The target is a bacterial protein containing a DUF2914 domain, and the chain shown may be only part of it.

Target sequence: MRHFIKFALLIVTLSLGNSAIAGSVARALFTVGVDNREPVIMITSISADSYDSISFFTELTDLNGHTVTHQWMFNDKVMFEKSFEVGGARWRVWTSKTLIPSWTGTWTVNVLDDDRTTLESKSFEYN

Starting design, a 64-residue minibinder: MRIRILRDAGIAVDDDDNLTFLNGLRPSETAVLLALVRNGFSPERASRVAEKAFGPERDKADQD

Modelled complex:
Amino acid sequence: MRHFIKFALLIVTLSLGNSAIAGSVARALFTVGVDNREPVIMITSISADSYDSISFFTELTDLNGHTVTHQWMFNDKVMFEKSFEVGGARWRVWTSKTLIPSWTGTWTVNVLDDDRTTLESKSFEYN
Amino acid sequence: MRIRILRDAGIAVDDDDNLTFLNGLRPSETAVLLALVRNGFSPERASRVAEKAFGPERDKADQD
């Protein structure tokens, strides 16, 4: 009986502690590439004449245990979603999109938490 | 199950957006997207097909 009570208290303490931390997106940016897990050059637009792909990089803080989604949008339509299990208190994730010239315009990536709440939203111009 | 064959582009696509390469061809992601859109796939579906086939190798996360 005493061993069960101690074990049950530990379980309850662990569950309550995990819900107290508010997570955030520390960095969110578009880049031409990611090298050694860091963005090379931050950009706000690319030319269809010069590039056919772009990466979206995020650094997540205190979202460990969450599922975070990069939702790529064009013309109010979801073009691509990728979800990641966040494995640590500082967690970097990046996705890339290959583009074609008929898709010029404003692209938006929404960073979604596991409840589909928008944590961050960033846009770039594909010209 | 239906399979849409784009033989000149060297690809086939099924109703679950799975891409198959034909005749030993390995077109680039850009070439696949152009072929799909040119053959009447919506931008959204062309994007889903390409991301399913090419996305797993380029999307990354920390591994600690």

The site consists of β-strands and adjoining loops. The binder's first helix meets target Asp52, Thr98, Ile100 and Trp103, and its second lies against target Lys77, Met79, Phe80 and Lys97. Its C-terminal loop follows the target strand from Trp91 to Ser96. All structures and binding effects here are model predictions, and experiments might show otherwise.

## Design 1: Q63M

Binder Gln63, near the end of the loop, only grazes target Arg37 and Trp91. The Q63M mutation is predicted to compromise affinity. Methionine packs against target Trp91, but binder Ala61 loses contact with target Val93, perhaps a poor exchange. The starting sequence remains the working design.

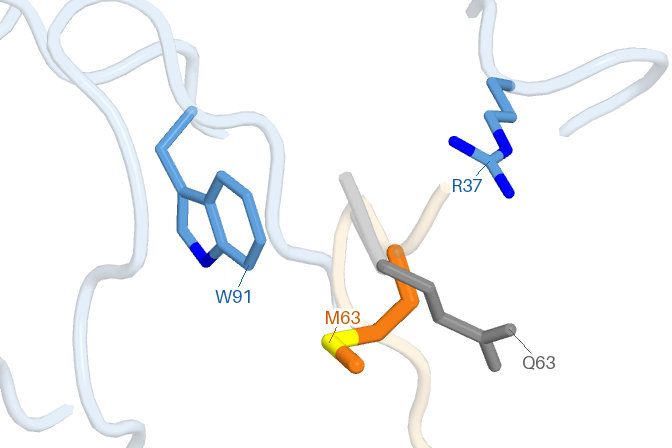
Q63M beside target Arg37 and Trp91, with the old side chain gray, the new one orange and target residues blue. Dashes in these pictures mark polar contacts in a single prediction; the text follows the consensus of the predictions, so the two can differ.

## Design 2: L34E

Leu34, in the binder's first helix, rests on target Ile100. The prediction for L34E is enhanced binding. Glutamate keeps the same contact, so the contacts do not explain the gain, though a partly exposed position might prefer a polar tip. This becomes the working design.

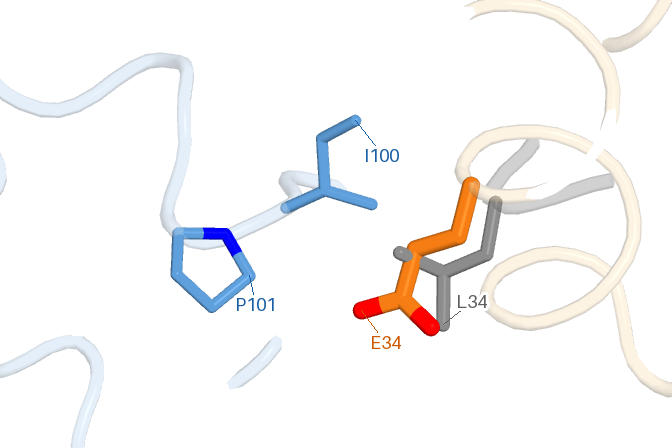
L34E beside target Ile100 and Pro101.

## Design 3: T30V

Binder Thr30 hydrogen-bonds to target Asp52. The T30V variant's predicted affinity falls sharply, and no reliable bound arrangement emerges. Valine has threonine's shape without its hydroxyl, which suggests that a polar group matters beside the target carboxylate. Thr30 stays.

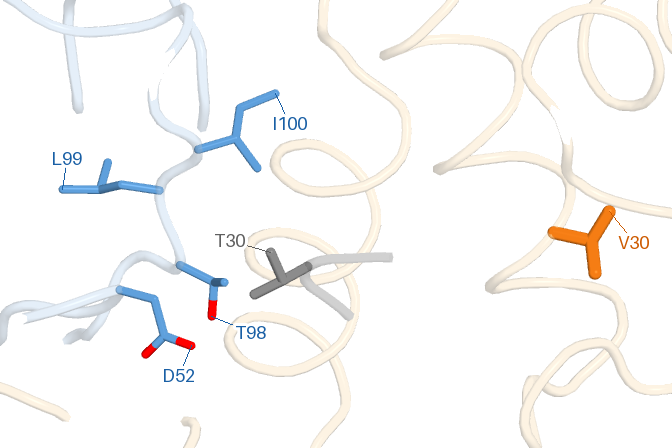
T30V, overlaid on the earlier pose, near target Asp52, Thr98 and Ile100.

## Design 4: E34I and E44M

Binder Glu34 touches target Ile100, while Glu44, in the second helix, lies against target Lys77. Together, E34I and E44M appear to impair modelled binding severely, leaving the binder's placement uncertain. Losing an acid beside the lysine may contribute, but neither mutation is tested alone. Both are dropped.

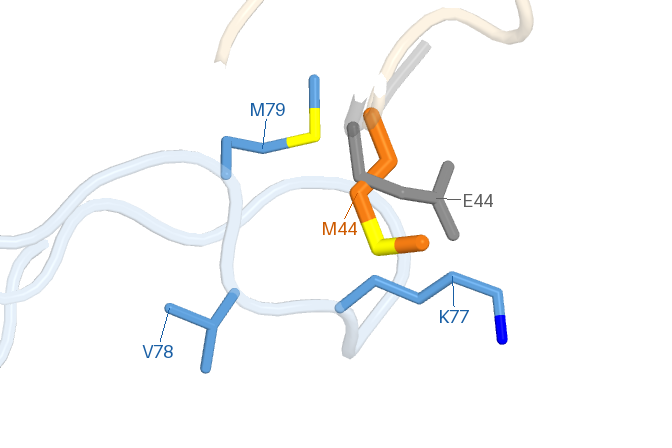
E44M beside target Lys77, Val78 and Met79.

## Design 5: D59P

Binder Asp59 contacts target Lys82 and Thr95 and hydrogen-bonds to the backbone of target Ser96. What D59P does to predicted binding is strengthen it.

Proline settles against target Lys82, Phe84 and Val93, and binder Pro56 and Glu57 gain backbone hydrogen bonds to that lysine. Binder Thr30 now packs against target Asp52 instead of hydrogen-bonding to it, while binder Arg58 and Ala61 release target Ser96 and Phe84, respectively. A rigid, nonpolar ring plausibly steadies the loop and suits this hydrophobic patch. D59P joins the working design.

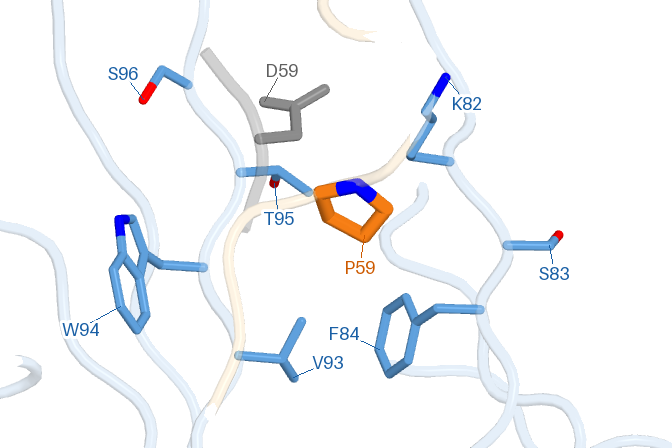
D59P among target Lys82, Phe84, Val93, Thr95 and Ser96.

## Design 6: P43L

Pro43, in the binder's second helix, sits against target Met79 and Trp103. In this model, P43L leaves the binder far worse at binding. Leucine keeps both contacts and adds target Phe74, so the cause may lie in its bulk or in altered helix geometry. Pro43 is retained.

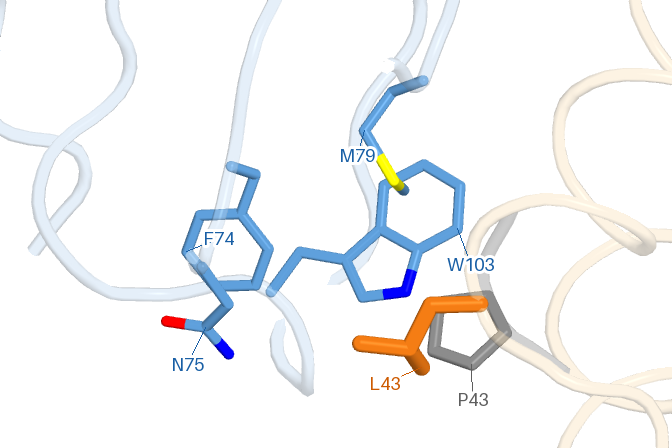
P43L beside target Phe74, Met79 and Trp103.

## Design 7: S47R

Binder Ser47 nestles against target Met79, hydrogen-bonding to its backbone and to target Lys97. The S47R mutation is predicted to compromise affinity severely, and no dependable complex is found. Arginine is probably too large for this spot and brings positive charge near the lysine. Ser47 stays.

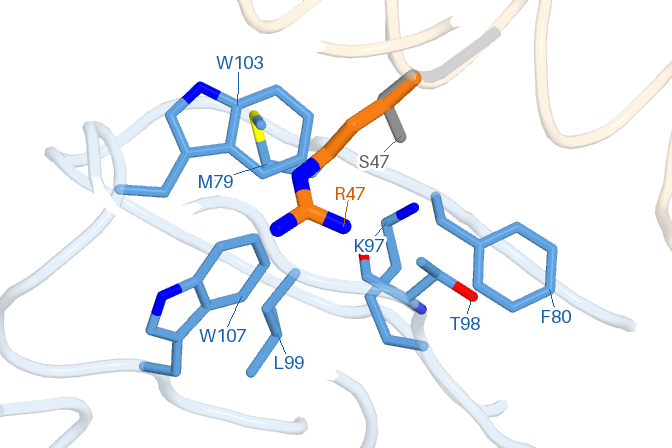
S47R, overlaid on the earlier pose, among target Met79, Phe80, Lys97 and Trp103.

## Design 8: E34R

Binder Glu34 contacts target Ile100, and E34R reverses its charge. The prediction is essentially unchanged binding. Arginine preserves the contact, suggesting that a long side chain with a charged tip serves here whatever its sign. The working design keeps Glu34.

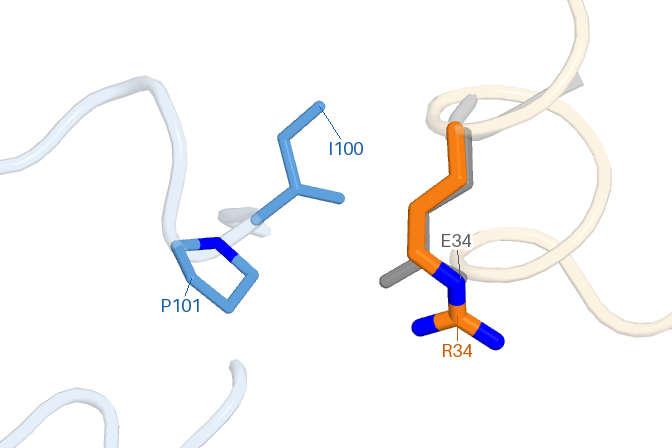
E34R beside target Ile100 and Pro101.

## Design 9: R58D and K60R

Binder Arg58 only brushes target Lys82, while binder Lys60 lies on target Trp94 and shares a backbone hydrogen bond with it. With R58D and K60R, predicted affinity increases.

Arg60 keeps both interactions and adds a hydrogen bond to target Ser96, whereas Asp58 finds no lasting partner. Binder Ala61 regains target Phe84, and binder Pro56, Glu57 and Pro59 let go of target Lys82. The new hydrogen bond is a plausible cause, although this design cannot divide the credit. Both mutations enter the working design.

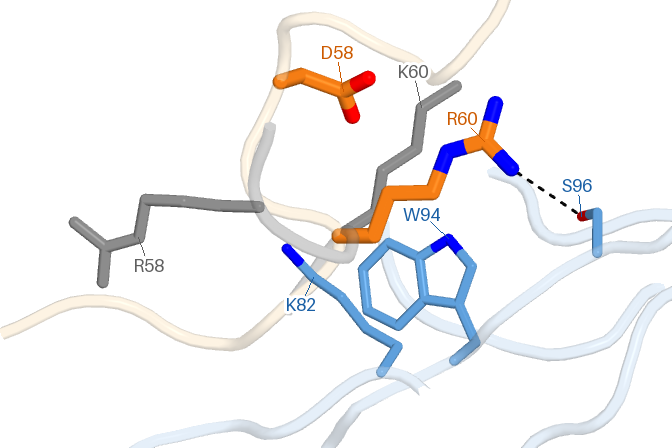
R58D and K60R with target Lys82, Trp94 and Ser96.

## Design 10: E51R and D62L

Binder Glu51 touches target Phe80 and forms a salt bridge with target Lys97. Binder Asp62 forms salt bridges with target Arg37 and Arg92, packs against target Trp91 and Arg92, and hydrogen-bonds to the latter's backbone. E51R with D62L appears to impair modelled binding greatly, with no trustworthy placement of the binder. Removing two acids that face basic residues probably explains this, though their shares are unknown. Neither mutation is kept.

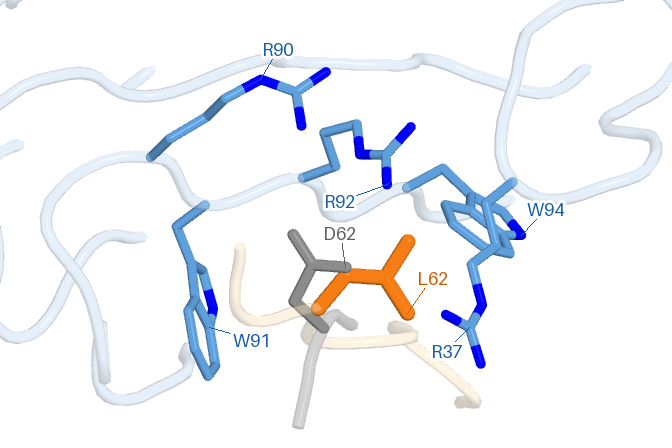
D62L among target Arg37, Trp91 and Arg92.

## Design 11: E51M and A61D

Binder Glu51 engages target Phe80 and Lys97, and binder Ala61 rests on target Phe84 and Val93. What E51M and A61D do to predicted binding is weaken it greatly.

Met51 keeps the phenylalanine contact but loses the salt bridge. Asp61 gains a salt bridge to target Arg92, yet binder Arg60 loses its hold on target Trp94 and Ser96. Either the missing charge pair or the disturbed loop could be responsible, and both mutations are discarded.

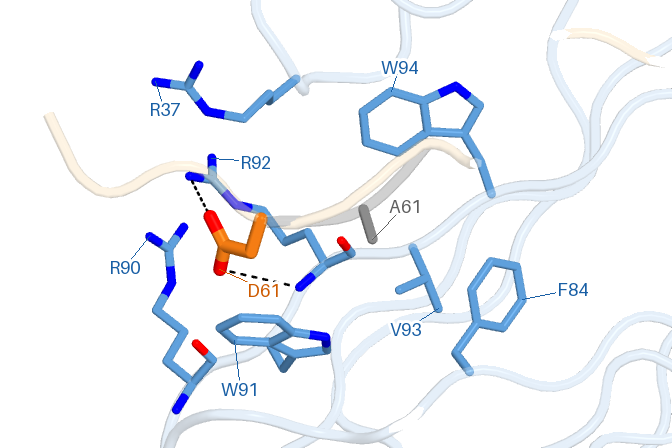
A61D among target Phe84, Arg92, Val93 and Trp94.

## Design 12: P59F

Binder Pro59 now makes only glancing contact with target Phe84. In this model, P59F leaves the binder much worse at binding. Phenylalanine packs against target Lys82 and Phe84, but binder Arg60 loses its bond to target Ser96, binder Ala61 shifts from target Phe84 to Trp91, and binder Asp62 loses a bond to the target Arg92 backbone. The larger ring seems to unsettle the loop, and Pro59 stays.

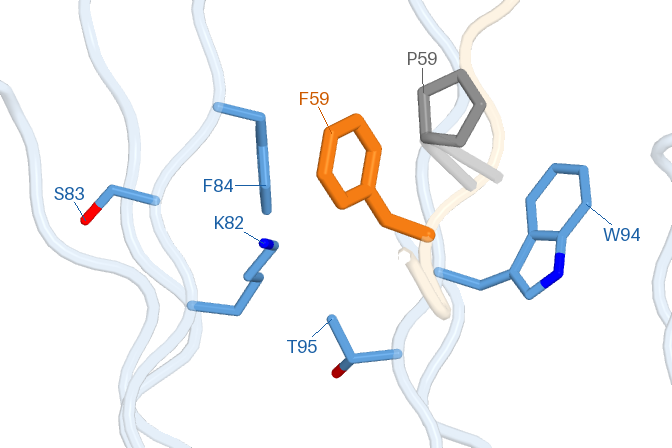
P59F near target Lys82 and Phe84, with the old binder overlaid on the new pose.

## Design 13: L33V

Binder Leu33 fits against target Thr98, Ile100 and Trp103. The L33V mutation is predicted to cost much of the affinity, and the bound geometry becomes uncertain. Valine is shorter and less suited to a helix, so it may fail to fill this patch. It is not adopted.

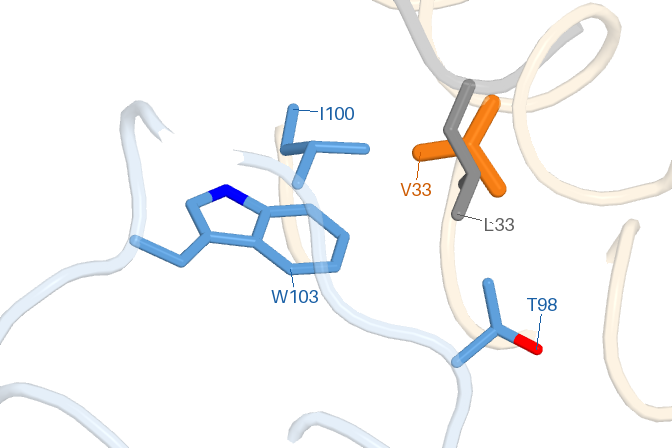
L33V beside target Thr98, Ile100 and Trp103.

## Design 14: E29Q and L33A

Binder Glu29 touches and hydrogen-bonds to target Thr98, part of the patch that binder Leu33 covers. The prediction for E29Q with L33A is greatly reduced binding, without a reliable complex. Alanine's small size is a likely factor, given the valine result, but the effect of E29Q cannot be separated. Both are set aside.

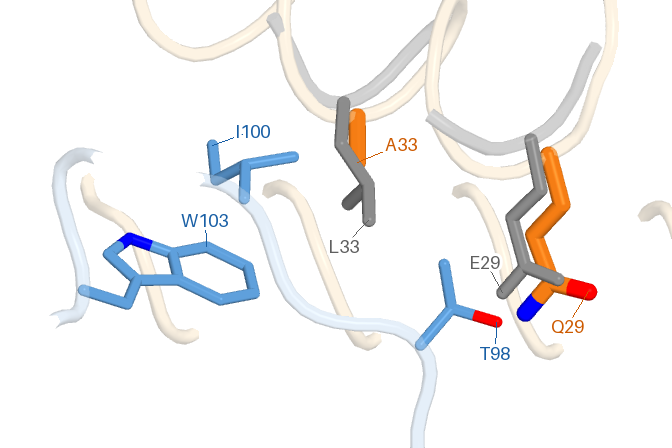
E29Q and L33A, overlaid on the earlier pose, with target Thr98, Ile100 and Trp103.

## Design 15: E34L and R60Q

Binder Glu34 contacts target Ile100, and binder Arg60 holds target Trp94 and Ser96. With E34L and R60Q, predicted affinity drops steeply. The isoleucine and tryptophan contacts survive, but the serine hydrogen bond disappears. Binder Thr30 also trades its packing against target Asp52 and Ile100 for a hydrogen bond to that aspartate. Leucine was already less favored at position 34, so both mutations may contribute. Neither is carried forward.

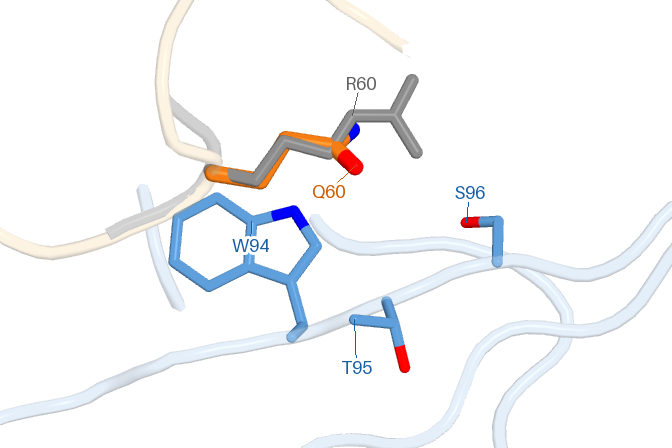
R60Q beside target Trp94, Thr95 and Ser96.

## Design 16: L33R

L33R puts a charge where binder Leu33 meets target Thr98, Ile100 and Trp103. It appears to impair modelled binding severely, and the binder cannot be placed with confidence. This largely nonpolar patch probably offers little compensation for burying a guanidinium group. Leu33 remains.

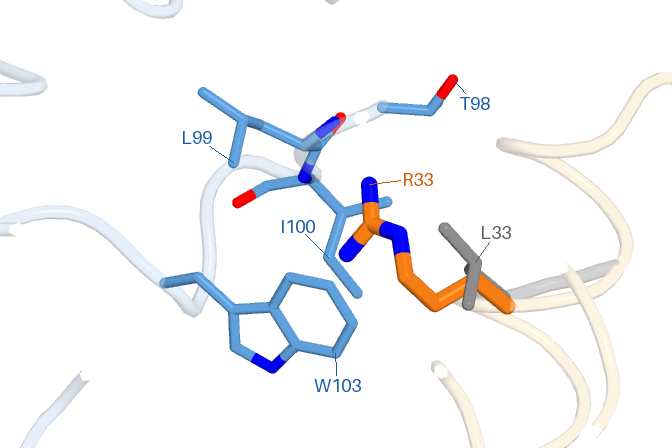
L33R, overlaid on the earlier pose, among target Thr98, Ile100 and Trp103.

## Design 17: A61W

The methyl group of binder Ala61 sits by target Phe84 and Val93. What A61W does to predicted binding is weaken it. Tryptophan keeps only the valine contact. Binder Gln63 and Asp64 gain contacts with target Trp91 and Arg90, respectively, but binder Asp62 loses target Trp91 and a bond to the target Arg92 backbone. The added bulk seems to displace the loop, and Ala61 stays.

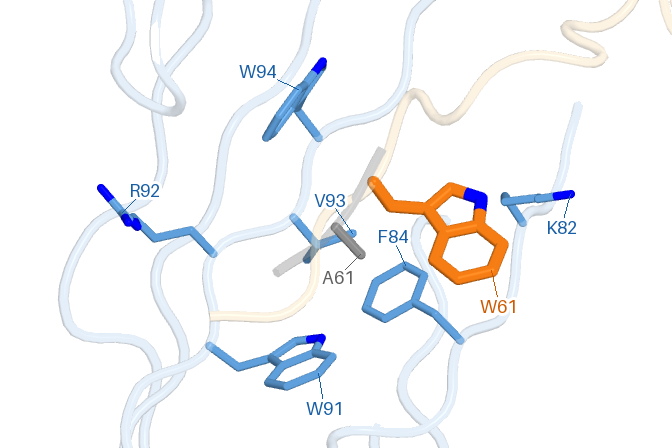
A61W among target Phe84, Trp91, Arg92 and Val93.

## Design 18: R60H

Binder Arg60 pairs with target Trp94 and hydrogen-bonds to target Ser96. In this model, R60H leaves the binder worse at binding. Histidine keeps the tryptophan interactions but misses the serine. The loop regains its contacts with target Lys82, while binder Ala61 loses target Phe84. Lysine and glutamine also lack the serine bond, suggesting that arginine's reach and hydrogen-bond donors matter. Arg60 is retained.

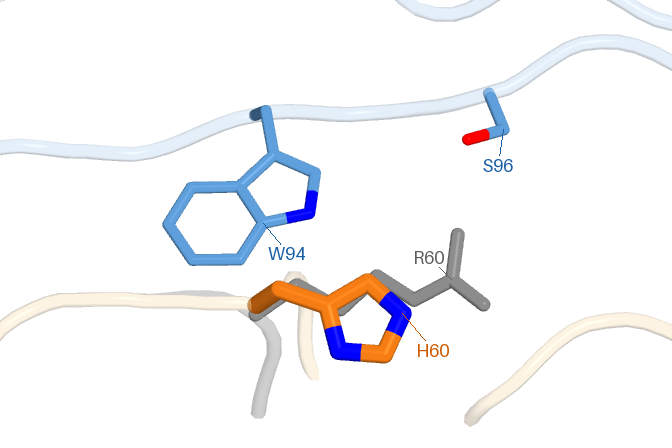
R60H beside target Trp94 and Ser96.

## The final design

Design 9 is the best overall. It carries L34E, R58D, D59P and K60R, and is predicted to bind far better than the starting design, with a confidently modelled interface.

Final sequence: MRIRILRDAGIAVDDDDNLTFLNGLRPSETAVLEALVRNGFSPERASRVAEKAFGPEDPRADQD

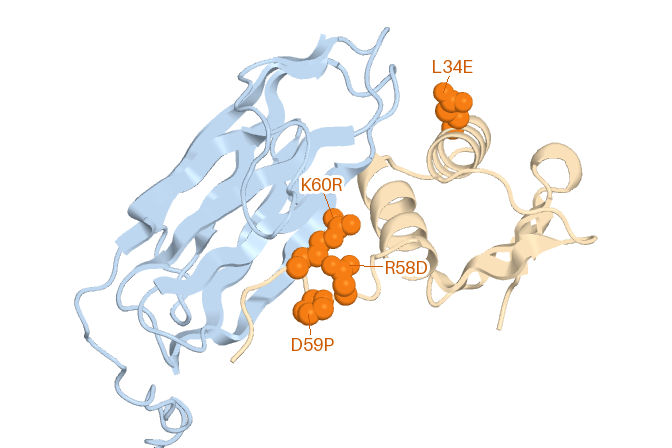
The final complex, with the target pale blue, the binder pale orange and side chains that differ from the start as orange spheres.

## What the target wants from a binder

In the binder's first helix, the predictions favor leucine at position 33, against target Thr98, Ile100 and Trp103, and threonine at 30, beside target Asp52. Position 34 prefers a long, charged side chain of either sign. In the second helix, they favor proline at 43 and a small hydrogen-bonding serine at 47.

Binder Glu29 bonds to target Thr98, and the acids at 44, 51 and 62 face target Lys77, Lys97 and the Arg37/Arg92 pair, respectively. The predictions support keeping all four, although each is changed only alongside another mutation.

In the loop, they favor proline at 59, arginine at 60 to span target Trp94 and Ser96, and a small alanine at 61 against target Phe84 and Val93. They disfavor shortening or charging position 33, removing acids that face basic residues, and adding bulk at 43, 47, 59 or 61, even where the larger side chain brings new contacts.